Scientist: The target is the hydrogenase maturation nickel metallochaperone HypA, from the Parcubacteria group.

Target sequence: MHDLHAADLILKLVLSKANENKLLAVKKIVLELGSVIEHGAAINPDNLAFNIKLLARSTPARNAEIVIKPAAGNSWKLAEIEGD

Starting nanobody, numbered sequentially along the chain: QVQLQESGGGLVAAGGSLRLSCAASGNTSRLLETGWYRQAPGKERELVASIYRDGSTNYADSVKGRFTISRDNAKNTVYLAMASLKPEDTAVYYCAAQPVQQRGSSRIIHLGYPYWGQGTQVTVSS

A model of the two together, with the target as the first chain:
Amino acid sequence: MHDLHAADLILKLVLSKANENKLLAVKKIVLELGSVIEHGAAINPDNLAFNIKLLARSTPARNAEIVIKPAAGNSWKLAEIEGD
Amino acid sequence: QVQLQESGGGLVAAGGSLRLSCAASGNTSRLLETGWYRQAPGKERELVASIYRDGSTNYADSVKGRFTISRDNAKNTVYLAMASLKPEDTAVYYCAAQPVQQRGSSRIIHLGYPYWGQGTQVTVSS
């Protein structure tokens, strides 16, 4: 399964930031995604979103809408989270 | 809205000390994180130190043990105490702040810094 490493890092960051801000539920995650290479290929945004959703099932982010915006460069960036 | 104003920059000899101040005005009760960044000529802006609302701090490796970030909540001011200054610390230093925004019953947390000061020059002579 491609993109599981990036998905795991992203979800861990989301949950960390949610906890710091006392969010009991995460409703939206906004990412900026550049050309991040895993297993010799650029990460597909749809696969990344699917894997984040899969990993999030037992977390406060289980129902989050995931928005991925294209970005320049070779990395991802967590731009925003929204919750209550 | 938040306005940030840096002060305390200047010319100092190597080995010297300076204290930078970042005074915040406006709706400062929603600031989550305040940080100091610097940009040397021809280089990208880089994080120097940051302080979270809960008081936890983060430092760039290049300044650990020499610089200290602190906050005075009564004055809405964040400080950067710089000691053992080196010529490579020469840069424009910027203050930046990240707010929490409210939308109905939910909160939006921007992980970039939307508010920046105008910068203050620090020059360390050899």

Colleague: Every structure and outcome here is a model's prediction, untested by experiment.

Scientist: Suppose the binder carries L32P, S105Y and I108L. In CDR1, L32 has no steady contact; in CDR3, S105 grazes target D84 and I108 rests against target E80 and E82. Would it bind more poorly?

Colleague: Yes, the prediction is poorer, with no reliable pose. Proline could distort CDR1, or leucine could suit position 108 less well, but the effects can't be separated.

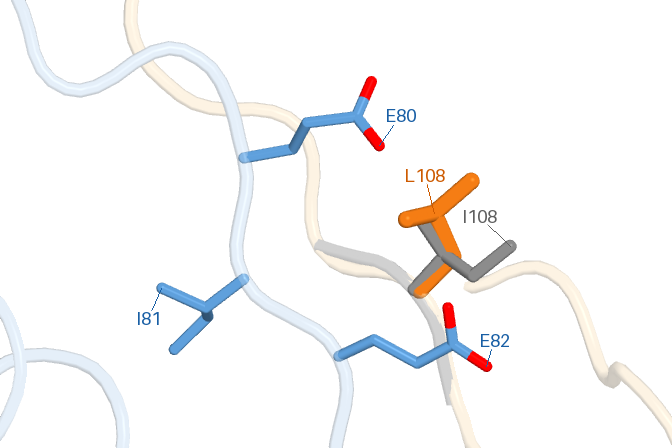
Close-up of I108L near target E80, I81 and E82, with the old side chain gray, the new one orange and target residues blue. Throughout, dashed lines are the polar contacts of just the one model drawn; only those that persist from model to model count as bonds in the text.

Scientist: Tell me whether L32I, Y52Q and R107N affect binding. Y52, in CDR2, brushes target E20. R107 lies against target L23 and hydrogen-bonds to the backbone of target N21, K22 and G83.

Colleague: They seem to: predicted binding weakens, and the placement becomes uncertain. Asparagine may be too short to replace arginine's reach.

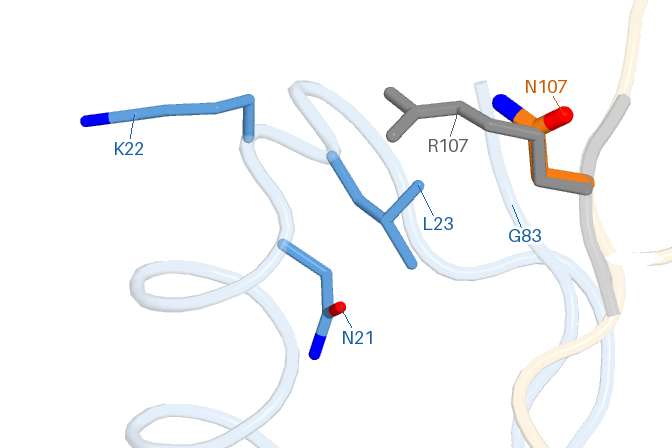
Close-up of R107N with target N21, K22, L23 and G83.

Scientist: Does I109Y with L111N improve on the parent, still our starting design? I109 contacts target N21, L23 and I81, and L111 contacts target K17 and L78. Their backbones hydrogen-bond to target I81 and A79, respectively.

Colleague: No, computed binding declines, without a dependable pose. The parent's CDR3 appears to pair with a target strand, and a bulky tyrosine or polar asparagine could spoil the hydrophobic packing alongside.

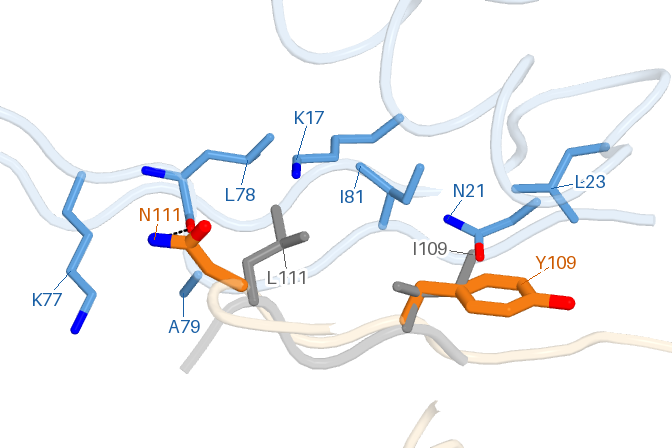
Close-up of I109Y and L111N with target K17, N21, L23, L78, A79 and I81.

Scientist: Suppose we have R107M, I108L and I109L, in the stretch lying along target E80 to G83. Is that a poorer binder?

Colleague: Yes, it is predicted to be, and no clear pose emerges. Methionine lacks arginine's hydrogen-bonding group, and leucine lacks the beta-branching that favors an extended strand. Either could matter.

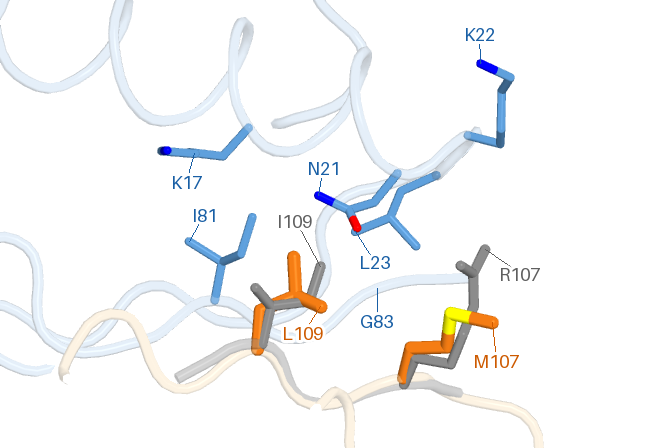
Close-up of I109L and R107M with target N21, K22, L23, I81 and G83.

Scientist: Do Y52K, R53S and L111F affect binding? Y52 only skims target E20, R53 has no lasting contact, and L111 sits on target K17 and L78.

Colleague: Predicted binding improves, so this variant becomes the parent. F111 keeps leucine's contacts and also packs against target A79, E80 and I81, while binder R103 and H110 gain packing on target E82 and E80. K52 and S53 make no steady contact. The broader packing may help, though phenylalanine isn't tested alone.

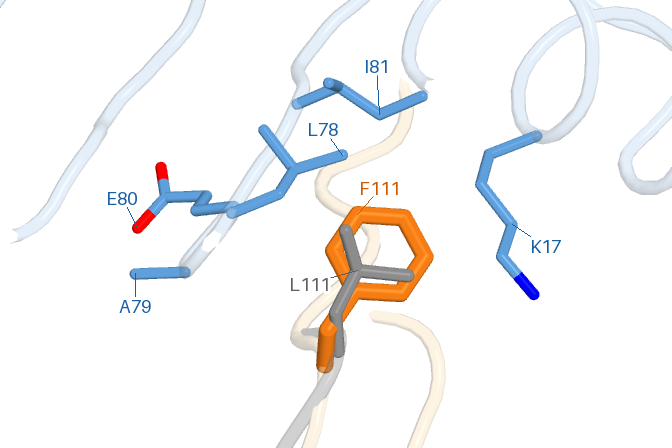
Close-up of L111F with target K17, L78, A79, E80 and I81.

Scientist: Against this parent, do R103H, S105G, S106A and F111W improve binding? R103 forms a salt bridge with target E82, S105 grazes target K27 and D84, S106 hydrogen-bonds to that K27, and F111 has the packing just described.

Colleague: No, modelled binding falls sharply and the pose is unresolved. The salt bridge and serine's hydrogen bond are probably forfeited, and tryptophan may be too large.

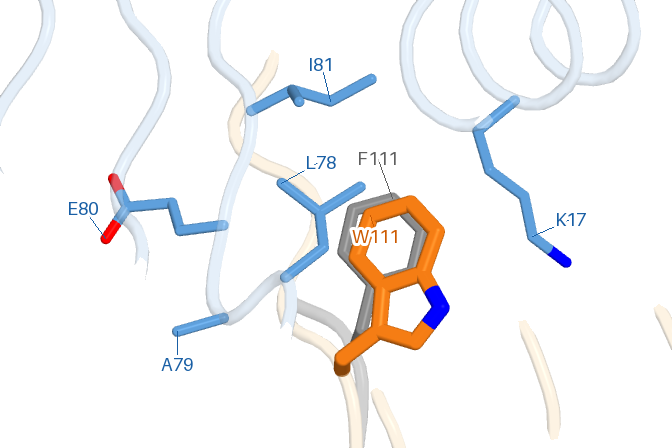
Close-up of F111W with target K17, L78, A79, E80 and I81.

Scientist: Suppose S106G, R107Q, I109L and F111H are present. The old residues touch target K27, L23, I81 and L78, respectively, among others. Would binding suffer?

Colleague: Yes, it is expected to, with no trustworthy placement. Glycine may loosen the strand, while glutamine drops a charge and histidine makes a hydrophobic position more polar.

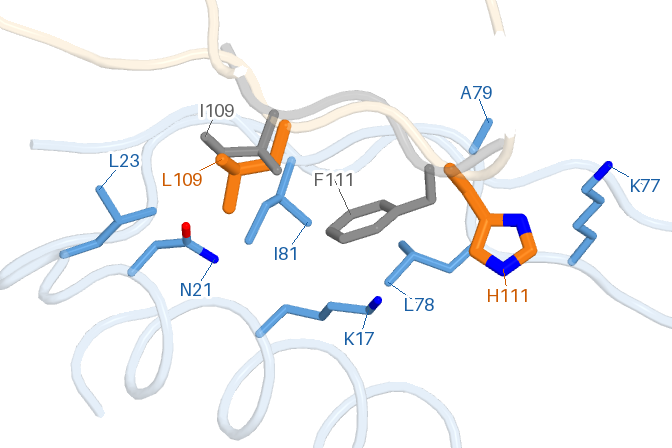
Close-up of F111H and I109L with target K17, N21, L23, L78, A79 and I81.

Scientist: Tell me what L32I, S106R, I108V and G112L do. L32 and G112 have no steady contacts, S106 touches target K27 and E82, and I108 lies on target E80 and E82.

Colleague: Binding improves in the prediction, giving a new parent. R106 forms a salt bridge with target E82 and packs against target K27 and G83. V108 preserves isoleucine's contacts, and I32 brushes target N21. L112 covers target E32, K77, L78 and A79, and binder Y113 now hydrogen-bonds to that E32. Charge pairing and a longer packed stretch plausibly both contribute.

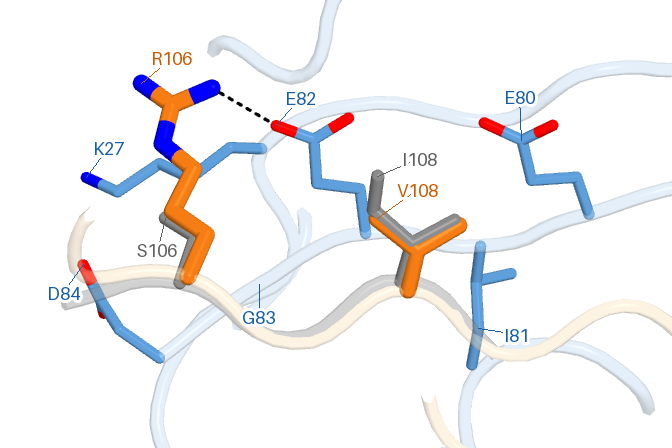
Close-up of S106R and I108V with target K27, E80, E82, G83 and D84.

Scientist: Does I109G with F111A improve on that? I109 packs against target N21, L23 and I81, and F111 against target K17 and L78 through I81.

Colleague: No, predicted binding drops steeply, with no settled pose. Both backbones could still hydrogen-bond, so side-chain packing appears necessary at one or both positions.

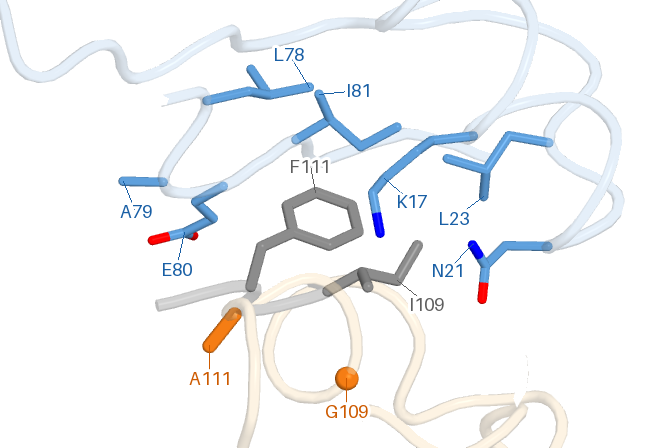
Close-up of F111A and I109G with target K17, N21, L23, L78 and I81.

Scientist: Suppose we take R103Y, I109L, F111Q and L112M. R103 now pairs with target E80 and E82, and the other residues line the target strand from K77 to I81. Is the binder poorer?

Colleague: Much poorer, by prediction, and it can't be placed reliably. Losing arginine's charge and putting polar glutamine at 111 are both plausible causes.

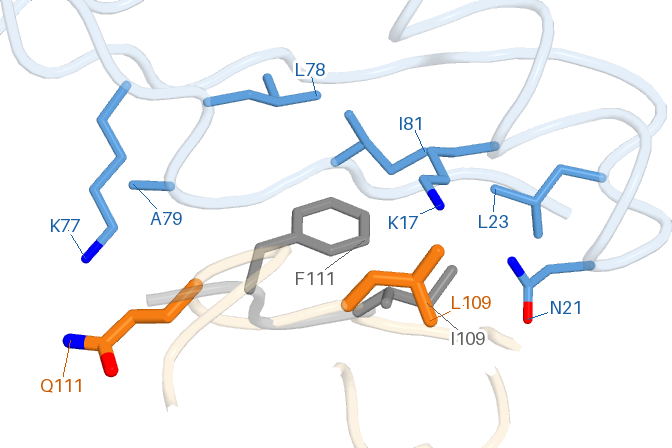
Close-up of I109L and F111Q with target K17, N21, L23, L78, A79 and I81.

Scientist: Do S56G in CDR2, and Q98K and Q102M in CDR3, affect binding? None of the old residues steadily touches the target.

Colleague: They seem to: computed binding weakens. The replacements make no steady contact either. Binder R103 gains packing on target E82, but I109 loses target L23, L112 loses target L78, and Y113 loses its hydrogen bond to target E32. An indirect change in loop shape may be responsible.

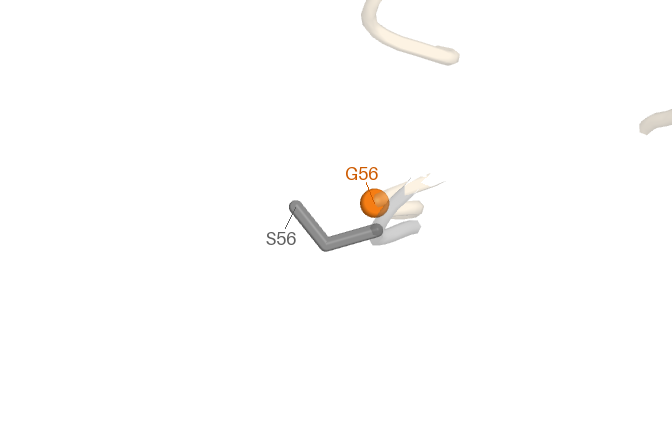
Close-up of S56G, with the old binder laid onto the new pose and no target residue close enough to draw.

Scientist: Compared with the parent, do R30L, I109T and Y113L improve binding? R30, in CDR1, grazes target N21, I109 packs on target N21, L23 and I81, and Y113 hydrogen-bonds to target E32.

Colleague: No, a large decline is predicted, and the pose is uncertain. Threonine keeps beta-branching but is smaller and more polar, and leucine lacks tyrosine's hydroxyl. Either might be costly.

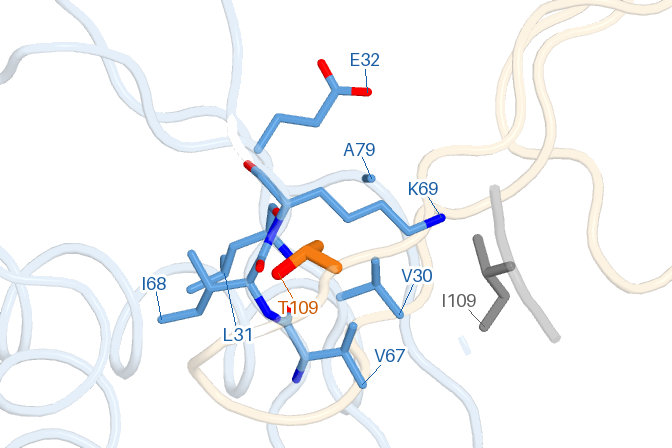
Close-up of I109T, with the variant laid onto the earlier design's pose, showing target V30, L31, E32, V67, I68, K69 and A79.

Scientist: Suppose V108W and Y113W are present, where valine rests on target E80 and E82 and tyrosine on target E32. Would binding be poorer?

Colleague: Yes, far poorer in the model, which finds no convincing pose. One or both tryptophans may be too bulky to let the strands pair.

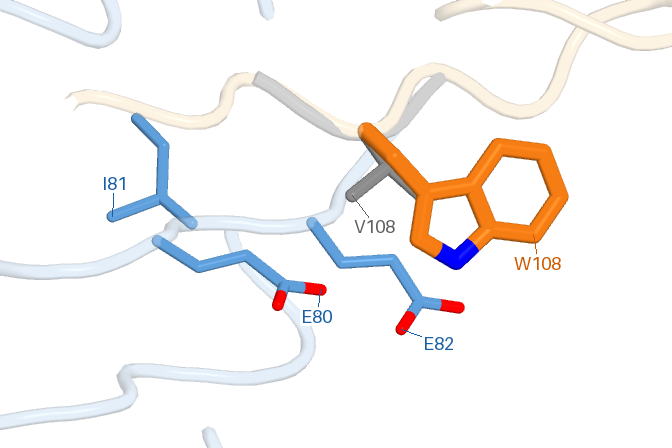
Close-up of V108W with target E80, I81 and E82.

Scientist: Tell me whether Q101T and F111L matter. Q101 has no steady contact, while F111 spans target K17 and L78 through I81.

Colleague: They appear to: predicted binding improves, and this becomes the parent. The restored L111 packs only on target K17 and L78, keeping the backbone bond to target A79. Binder L112 trades packing on target L78 for its own backbone bond to A79. T101 has no steady contact. So phenylalanine's broader packing isn't essential, and leucine may let the strand sit better here.

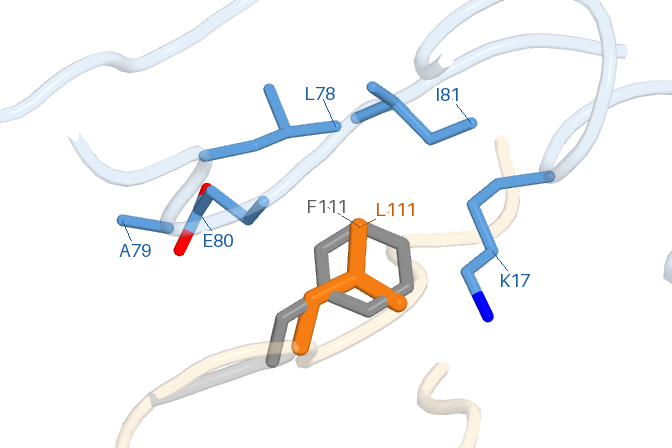
Close-up of F111L with target K17, L78, A79, E80 and I81.

Scientist: Do L31I, N58S and P99V, one in each CDR, improve on this parent? None of those positions has a steady target contact.

Colleague: Yes, modelled binding improves, and they are carried forward. The new residues make no steady contact, but binder E33 gains a salt bridge with target K17. Against that, like charges approach each other, binder R30 loses a hydrogen bond to target N21, R103 its bridge to target E80, and L112 its backbone bond. These contacts don't clearly explain the gain.

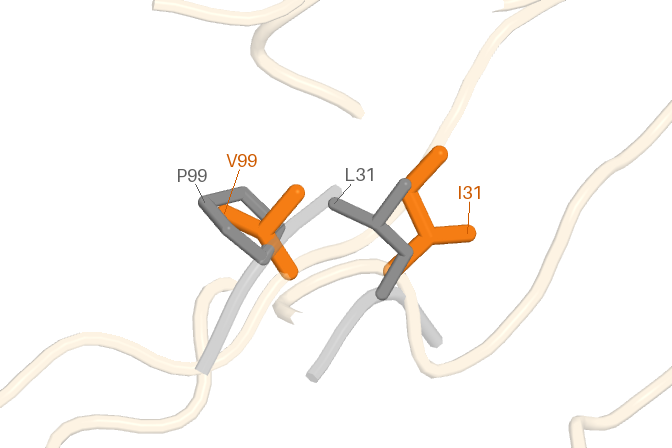
Close-up of L31I and P99V, with no target residue close enough to draw.

Scientist: Suppose we add K52H and V108N. K52 now forms a salt bridge with target E20, close to target K17, and V108 packs on target E80 and E82. Is this a poorer binder?

Colleague: Yes, predicted binding is much weaker. H52 hydrogen-bonds to target N21, and N108 to target E80 and E82. However, the bridge to E20 disappears, as do those from binder E33 to target K17 and binder R103 to target E82. The new hydrogen bonds apparently can't compensate.

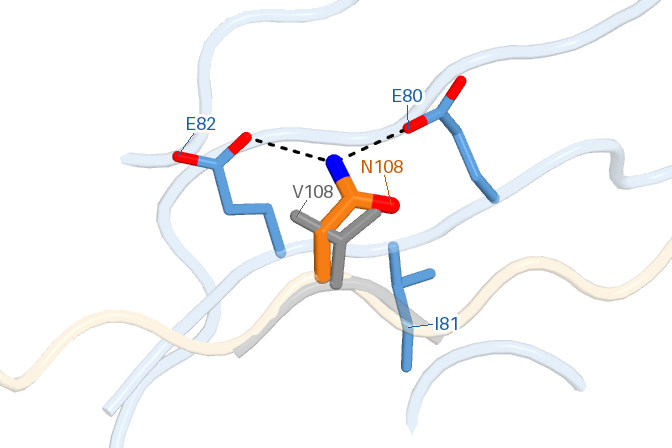
Close-up of V108N with target E80, I81 and E82.

Scientist: Do R30I, D54S and H110D affect binding? R30 and D54 have no steady contact, and H110 lightly touches target A79 and E80.

Colleague: They seem to: expected binding weakens. I30 and S54 make no steady contact, and D110 only grazes target A79. Binder L112 loses packing on target E32, though R103, I109 and L111 gain contacts. Aspartate may be unwelcome near the acidic target E80.

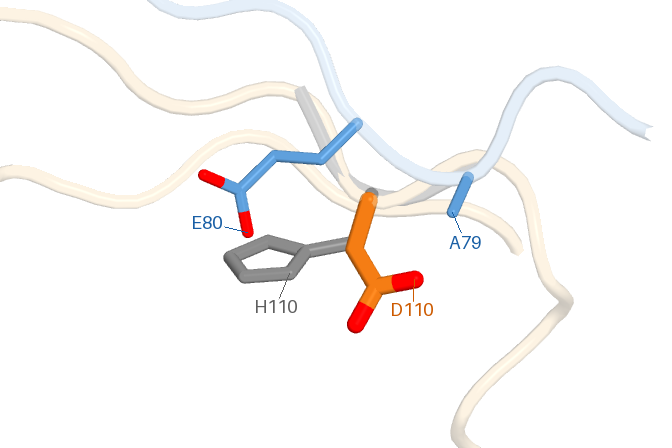
Close-up of H110D with target A79 and E80.

Scientist: Compared with the parent, do K52L, D54G and L112T improve binding? K52 pairs with target E20, D54 has no lasting contact, and L112 covers target E32, K77 and A79.

Colleague: No, computed binding declines greatly. L52 still packs on target E20 but cannot form a salt bridge, T112 merely brushes target K77 and A79, and G54 has no steady contact. Lost charge pairing and thinner packing probably outweigh small gains elsewhere.

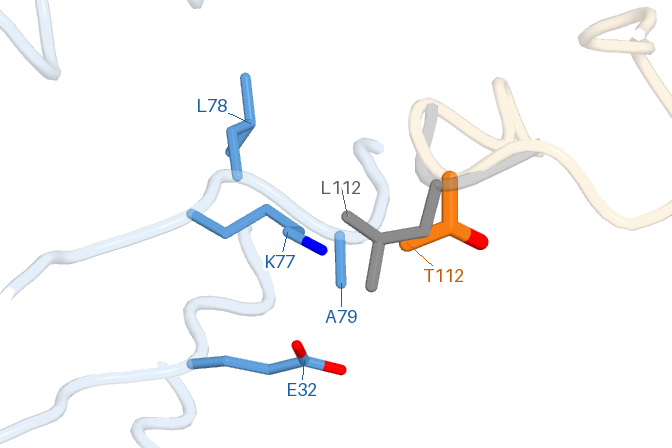
Close-up of L112T with target E32, K77, L78 and A79.

Scientist: Which design comes out best overall?

Colleague: The current parent, predicted to bind far better than the start, with a confidently modelled interface. It carries L31I, L32I, Y52K, R53S, N58S, P99V, Q101T, S106R, I108V and G112L.

Its sequence: QVQLQESGGGLVAAGGSLRLSCAASGNTSRIIETGWYRQAPGKERELVASIKSDGSTSYADSVKGRFTISRDNAKNTVYLAMASLKPEDTAVYYCAAQVVTQRGSRRVIHLLYPYWGQGTQVTVSS

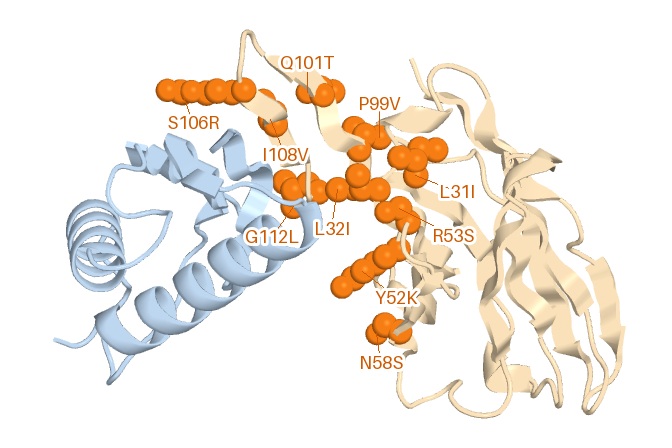
The whole final complex, with the target pale blue, the binder pale orange and side chains that differ from the start as orange spheres.

Scientist: What does this target want from a binder?

Colleague: The predictions favor a CDR3 paired along the target's last strand, with backbone bonds from binder 107, 109 and 111 to target G83, I81 and A79. They favor arginine at 107, valine or isoleucine at 108, isoleucine at 109, leucine or phenylalanine at 111, and leucine at 112. Around that core, they favor complementary charges: binder R103 and R106 against target E82, and binder K52 and E33 against E20 and K17 on the target's helix.

They disfavor tryptophan along the paired stretch, tiny or polar replacements for its hydrophobic residues, an acid at 110, and giving up the salt bridges. Every variant that replaces I109 loses a reliable pose, even with leucine. All the mutations come in groups, though, so each single-position preference remains an inference.